# Designing a minibinder against a calcineurin-like phosphoesterase

A tryptophan sits on a loop of our target, a calcineurin-like phosphoesterase domain-containing protein, offering a broad aromatic face for a binder to rest against. Our starting design is a helical minibinder of 78 residues. Every structure and outcome here is computed rather than measured, so read each binding effect as a prediction.

Target sequence: MYDEFYANRQTWNGDKNMNNVYFCSDFHFCHDRDFIYKPRGFDSIYEMNEQIIKNFNEVVDWTDDLYILGDCFLNNNEEGMSYMRRLPGKKHIIWGNHDTVARQELMWLENFDCLGYAHRMRLNGYSLYLSHYPTLTANHDDDKPLKRKTVCLCGHSHVQDKFQDFDKGLIYHVELDAHNCYPVLFEDIIKDIKEKLHEKEN

Starting binder: GELEKKLEKIIEEAKEKVRKLAKELPEGSNKEIGNAVFVFFQERLFELAKEAPKSELERIREFKREKLEELKEELAKR

Predicted starting complex, target first:
């Protein structure tokens, strides 16, 4: 068991680290409104908060990377931060519209990797643009292969669909609402995009 | 100095939590143990950071990155 754990060490940018990389957004911890928790299938904000924590701890290992694309918590900052602290993995945060300066400071003090309002990265040869808001990137030329395009990962809209404006660019939604309140594995994002591109070609 | 003593205490407490949970939980619980210990370690560093002068904050963040391998090694000893 231990040897298997260490034997799978590699990262998305060529390191020998075994970390999985997950994406999500829009926890809205402690946002005590029916229009938040009811569409997600919960009867209370407490039920929602606790189930999100259970889901993430079921999937994400403490050595994994978890990218959170904003709108982490509202209302009670101390309580909201307590839920953020219970999330597993190395947390990388992109700010959304509900992430006030006070909340940003709390997350920075918690030693989260605070990336600002937008972040560009490469992962396994793919180019990603991380933003809370859906964003059309510069590489929307239909004739280029996927590794030559930039994929926008985003949240904010609380949609259940994974794709937006697919004919105009690669905008993939990672908010909890689109993924049954689970984080999304990077490889599954790429698989979804490839399947969508194949469907378009046919 | 004083910061380094506090940081060393925190990592030793995290290692002890690994050992305690490893005794209490069945074999095959490494993910659960790792998640619990990582959360504990983050909480203790956050408590320290809240009270620390701004000049110490980057050292606290650096300490977290440095000590993840020690926690992996401690978990591996079970």

The binder's second helix lies across that tryptophan, the target's W62, and the target's R85 and R86. Its third helix meets the target stretch from W108 to F112. Each mutant is made from the best design so far and compared with it.

## G34->R/L68->Y/E73->N

The binder's G34 (second helix) and L68 (third) only graze the target's W62, while E73 (third) has no stable contact. Does this mutant bind more weakly or more strongly?

Result: More weakly, the prediction says. No reliable pose emerges. The larger side chains may crowd the tryptophan, but no single mutation can be blamed.

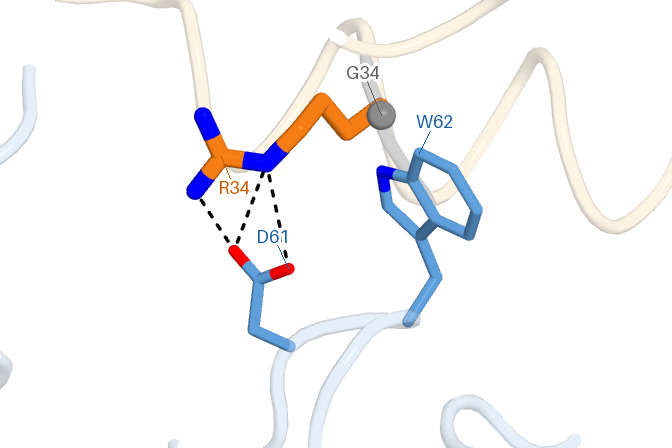
G34->R near the target's D61 and W62, with the old side chain in gray, the new one in orange and target residues in blue. These views use one predicted model apiece and draw its polar contacts as dashes; some don't hold up in repeat predictions, and the text doesn't count them.

## R61->K

The binder's R61, on the third helix, hydrogen-bonds to the backbone of the target's W108 and F112 and lies against W108 and N111. Does lysine improve binding?

Result: No, predicted binding gets worse, and the binder's placement becomes uncertain. Lysine keeps the charge, so the likely loss is arginine's flat guanidinium group, which can donate hydrogen bonds in several directions.

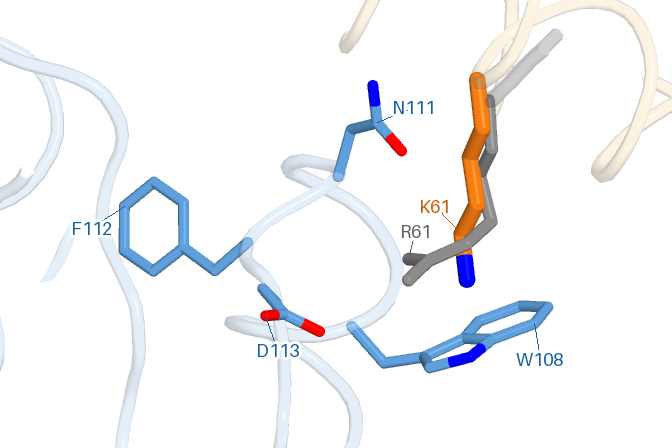
R61->K beside the target's W108, N111 and F112.

## F38->Y

On the second helix, the binder's F38 rests against the target's W62 and G89. Is the tyrosine mutant going to bind worse?

Result: Yes, it is expected to, and it has no dependable pose. Tyrosine adds only a hydroxyl, which suggests this spot lacks room or a partner for a polar tip.

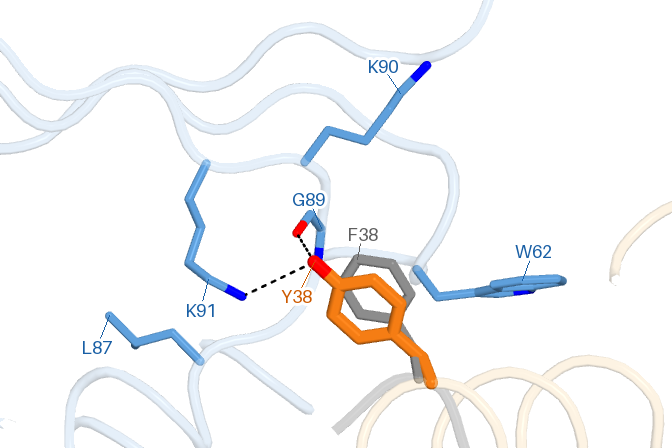
F38->Y among the target's W62, G89 and K90.

## Q42->A

The binder's Q42, on the second helix, brushes the target's R85, L87, K91, E110 and F112. Is alanine affinity-enhancing, affinity-reducing or neutral?

Result: Affinity-enhancing in the model, and the mutation is carried forward. A42 packs against the target's R85. Elsewhere, the binder's R65 gains a hydrogen bond to the target's N111, while F38 loses touch with the target's G89. Removing a long, poorly engaged polar side chain probably lets the helix settle better.

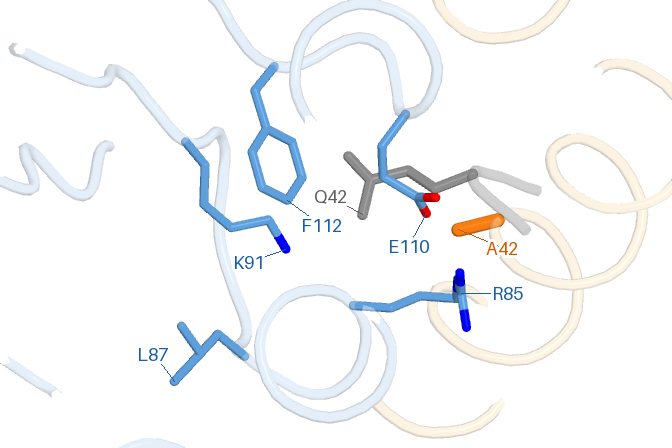
Q42->A with the target's R85, L87, K91, E110 and F112.

## N30->M/E43->D/R65->Q

On the binder's second helix, N30 skims the target's W62 and E43 leans on its R85. On the third, R65 hydrogen-bonds to the target's N111. Weaker or stronger?

Result: Much weaker by prediction, with no trustworthy pose. Shortening E43 and R65 may put their partners out of reach, though the methionine could also contribute.

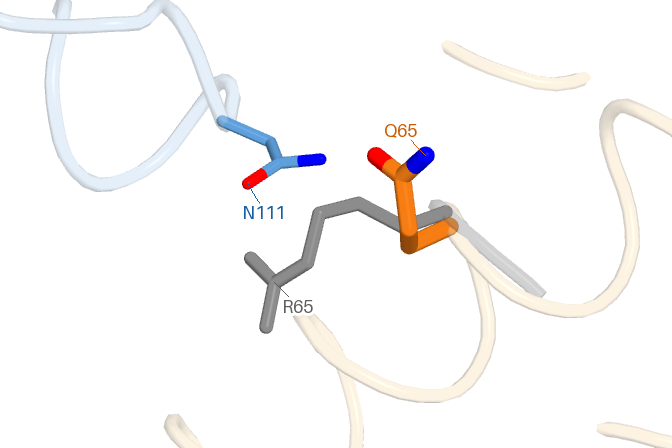
R65->Q by the target's N111, with the mutant overlaid on the earlier design's pose.

## E69->R

The binder's E69, on the third helix, has no lasting contact with the target. Does reversing its charge improve binding?

Result: No, it makes modelled binding worse. Arginine finds no steady partner either, so the contacts do not explain the loss.

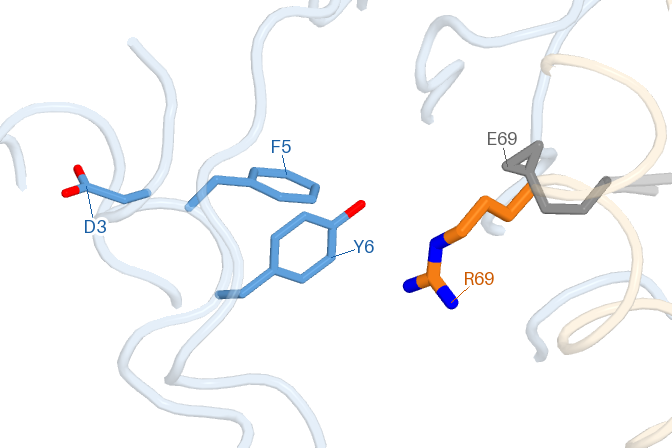
E69->R with the target's D3, F5 and Y6.

## G34->F

The binder's G34 has no side chain and only just reaches the target's W62. Will the phenylalanine mutant bind worse?

Result: Yes, far worse in the prediction, and no convincing pose remains. Aromatic rings often pair well with tryptophan, but this result and the earlier arginine-containing mutant suggest there is little space here.

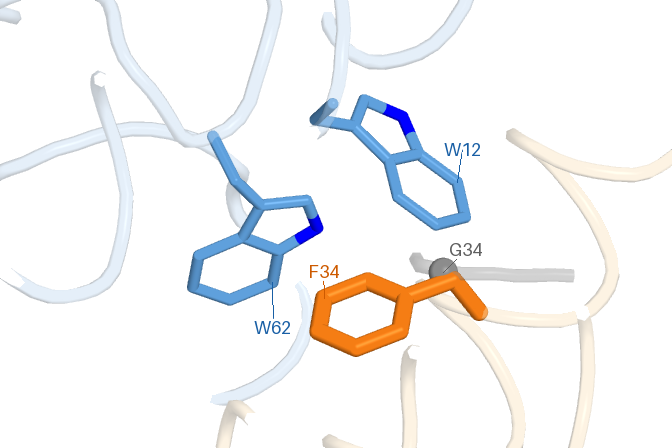
G34->F near the target's W12 and W62.

## N35->H/R61->Q/E69->Q

The binder's N35, on the second helix, hydrogen-bonds to the target's N57. Its R61 packs against and hydrogen-bonds to the target's W108 and N111, while E69 has no regular partner. Do these mutations enhance affinity, reduce it or leave it alone?

Result: They sharply reduce predicted affinity, leaving the pose unresolved. Losing R61 is a plausible cause, given the lysine mutant, but histidine may also disrupt the bond N35 made.

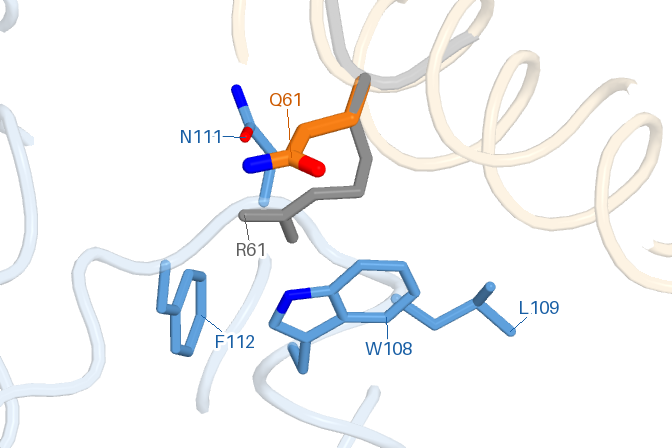
R61->Q near the target's W108, N111 and F112, with the mutant superimposed on the earlier design's pose.

## A36->E/F38->Y/K64->E

The binder's A36 (second helix) makes no steady contact, and F38 sits against the target's W62. K64 (third helix) hydrogen-bonds to the backbone of the target's E110 and touches N111. Is binding weaker or stronger?

Result: Weaker, as computed, without a reliable pose. F38->Y was unfavorable alone, so we learn little about the two glutamates.

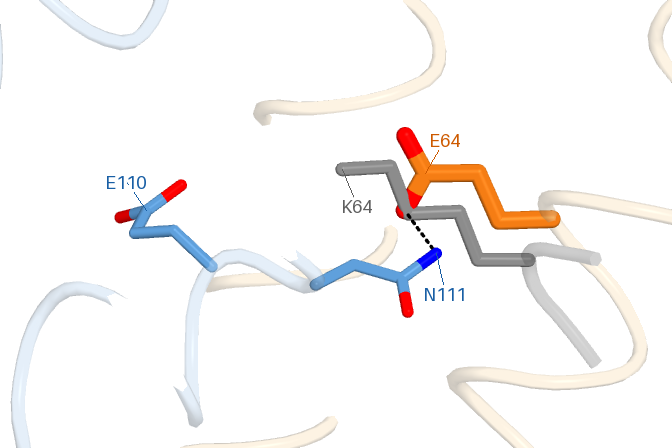
K64->E beside the target's E110 and N111.

## K72->A

The binder's K72, on the third helix, now makes only glancing contact with the target's W62. Does alanine improve binding?

Result: Yes, predicted binding improves, and this becomes the best design so far. A72 merely brushes the target's T63, so new contacts hardly account for the gain. Shedding a flexible, charged side chain at the interface's edge may help.

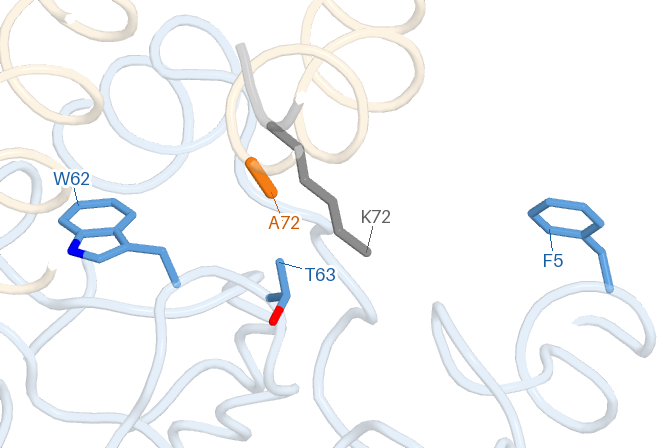
K72->A with the target's F5, W62 and T63.

## A42->Y/E43->W/L45->T

Along the binder's second helix, A42 and E43 both press against the target's R85, while L45 has no consistent target contact. Is this mutant going to bind worse?

Result: Yes, much worse according to the model, which cannot place it confidently. Two large rings probably overfill the space by the target's R85, consistent with alanine's advantage at position 42. Threonine may also destabilize the helix.

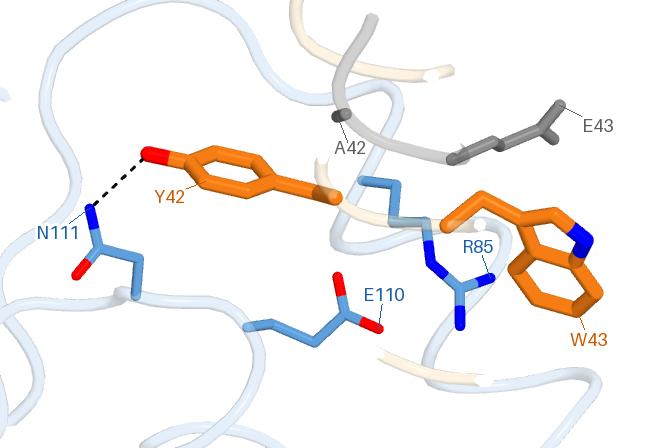
A42->Y and E43->W near the target's R85, E110 and N111.

## V39->P/K64->D/L68->F

The binder's V39, on the second helix, nestles against the target's W62, R85 and R86. Its K64 still engages the target's E110 backbone and N111, and L68 now rests on the target's K90. Is the combination affinity-enhancing, affinity-reducing or neutral?

Result: Strongly affinity-enhancing in the prediction, and all three mutations are kept. P39 retains valine's partners, D64 hydrogen-bonds to the target's N111, and F68 reaches the target's W62 as well as K90.

Other binder residues adjust too. F46 picks up the target's L106, R61 hydrogen-bonds to its N111, and E69 forms a salt bridge with its K90, while N35 loses its hydrogen bond to the target's N57.

Proline usually strains a helix, but its compact ring seems to be accommodated here. Aspartate suits an asparagine's amide, and phenylalanine offers more nonpolar surface than leucine. Any of these could drive the gain, since none is tested alone.

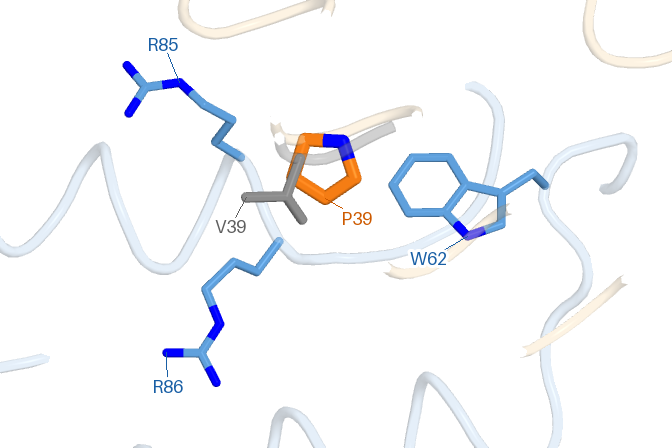
V39->P against the target's W62, R85 and R86.

## E69->Q

The binder's E69 now has that salt bridge with the target's K90. Is binding weaker or stronger with uncharged glutamine?

Result: Neither, as predicted binding stays about the same, and the design keeps E69. Q69 makes no steady contact, suggesting the bridge adds little, as is common for ion pairs exposed to water.

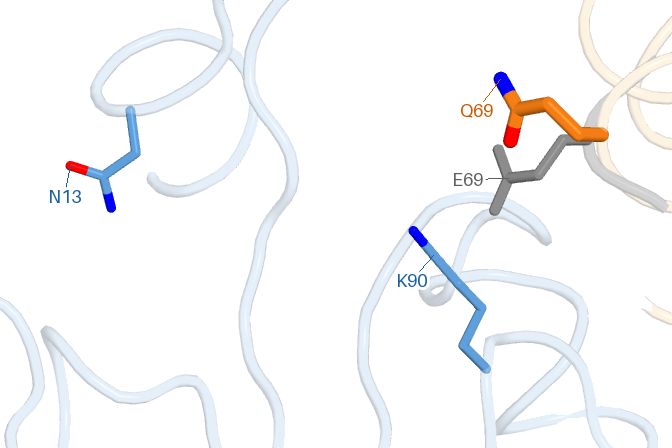
E69->Q with the target's N13 and K90.

## F38->Y

The binder's F38 still lies against the target's W62, now joined by F68. Does tyrosine improve binding in this setting?

Result: No, it makes predicted binding far worse. Y38 still packs against the tryptophan, so the contacts alone give no explanation. A poorly accommodated hydroxyl would fit every tyrosine mutant at this position.

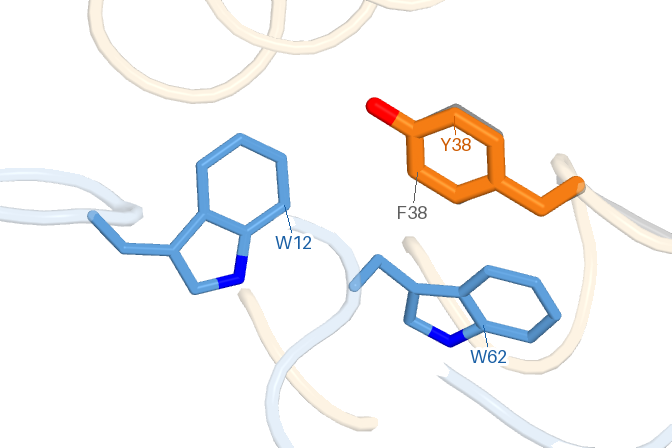
F38->Y near the target's W12 and W62.

## E32->K

The binder's E32, on the second helix, has no persistent target contact. Will the lysine mutant bind worse?

Result: No, it is predicted to bind about equally, and the mutation is not kept. K32 also stays clear of the target, which probably explains why its charge matters little.

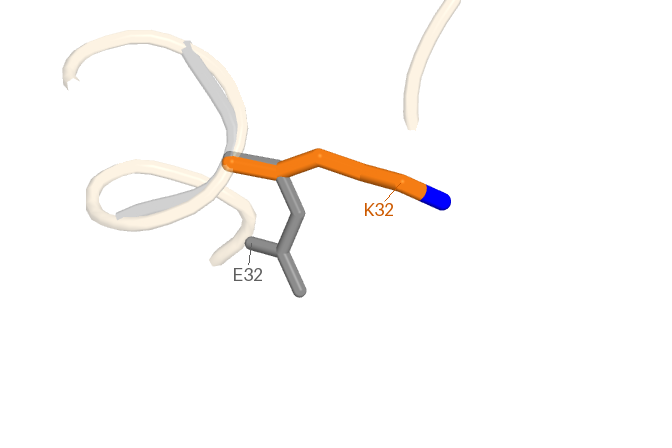
E32->K, with the old binder overlaid on the new pose and no target residue close enough to draw.

## The final design

The best design overall carries V39->P/Q42->A/K64->D/L68->F/K72->A. It is predicted to bind far better than the start, with a confidently modelled interface.

Final binder: GELEKKLEKIIEEAKEKVRKLAKELPEGSNKEIGNAVFPFFAERLFELAKEAPKSELERIREFDREKFEELAEELAKR

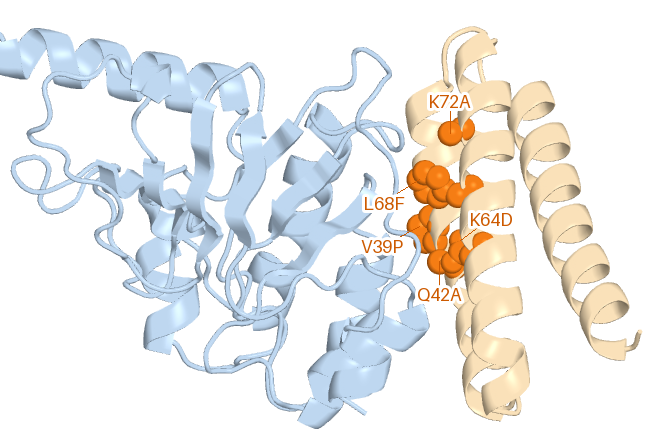
The whole final complex, with the target in pale blue, the binder in pale orange and side chains that differ from the start as orange spheres.

## What this target wants

Around the target's W62, the predictions favor nonpolar packing from the binder's F38, P39 and F68, with N35 supplying a hydrogen bond. Nearby, the binder's K31 forms a salt bridge with the target's D61. Against the target's R85, a small residue is favored at binder position 42, with E43 alongside.

At the other end, the binder's F46 and L57 cover the target's hydrophobic L106, W108 and L109, though neither was mutated. The target's N111 draws hydrogen bonds from the binder's R61, D64 and R65, and arginine is preferred over lysine at 61. Support for P39, D64 and F68 applies to them as a set.

On the binder's periphery, the predictions favor alanine over lysine at 72 and tolerate lysine at 32 or glutamine at 69. They argue against bulk at 34, a hydroxyl on the ring at 38, arginine at 69 and, less certainly, large aromatics at 42 and 43.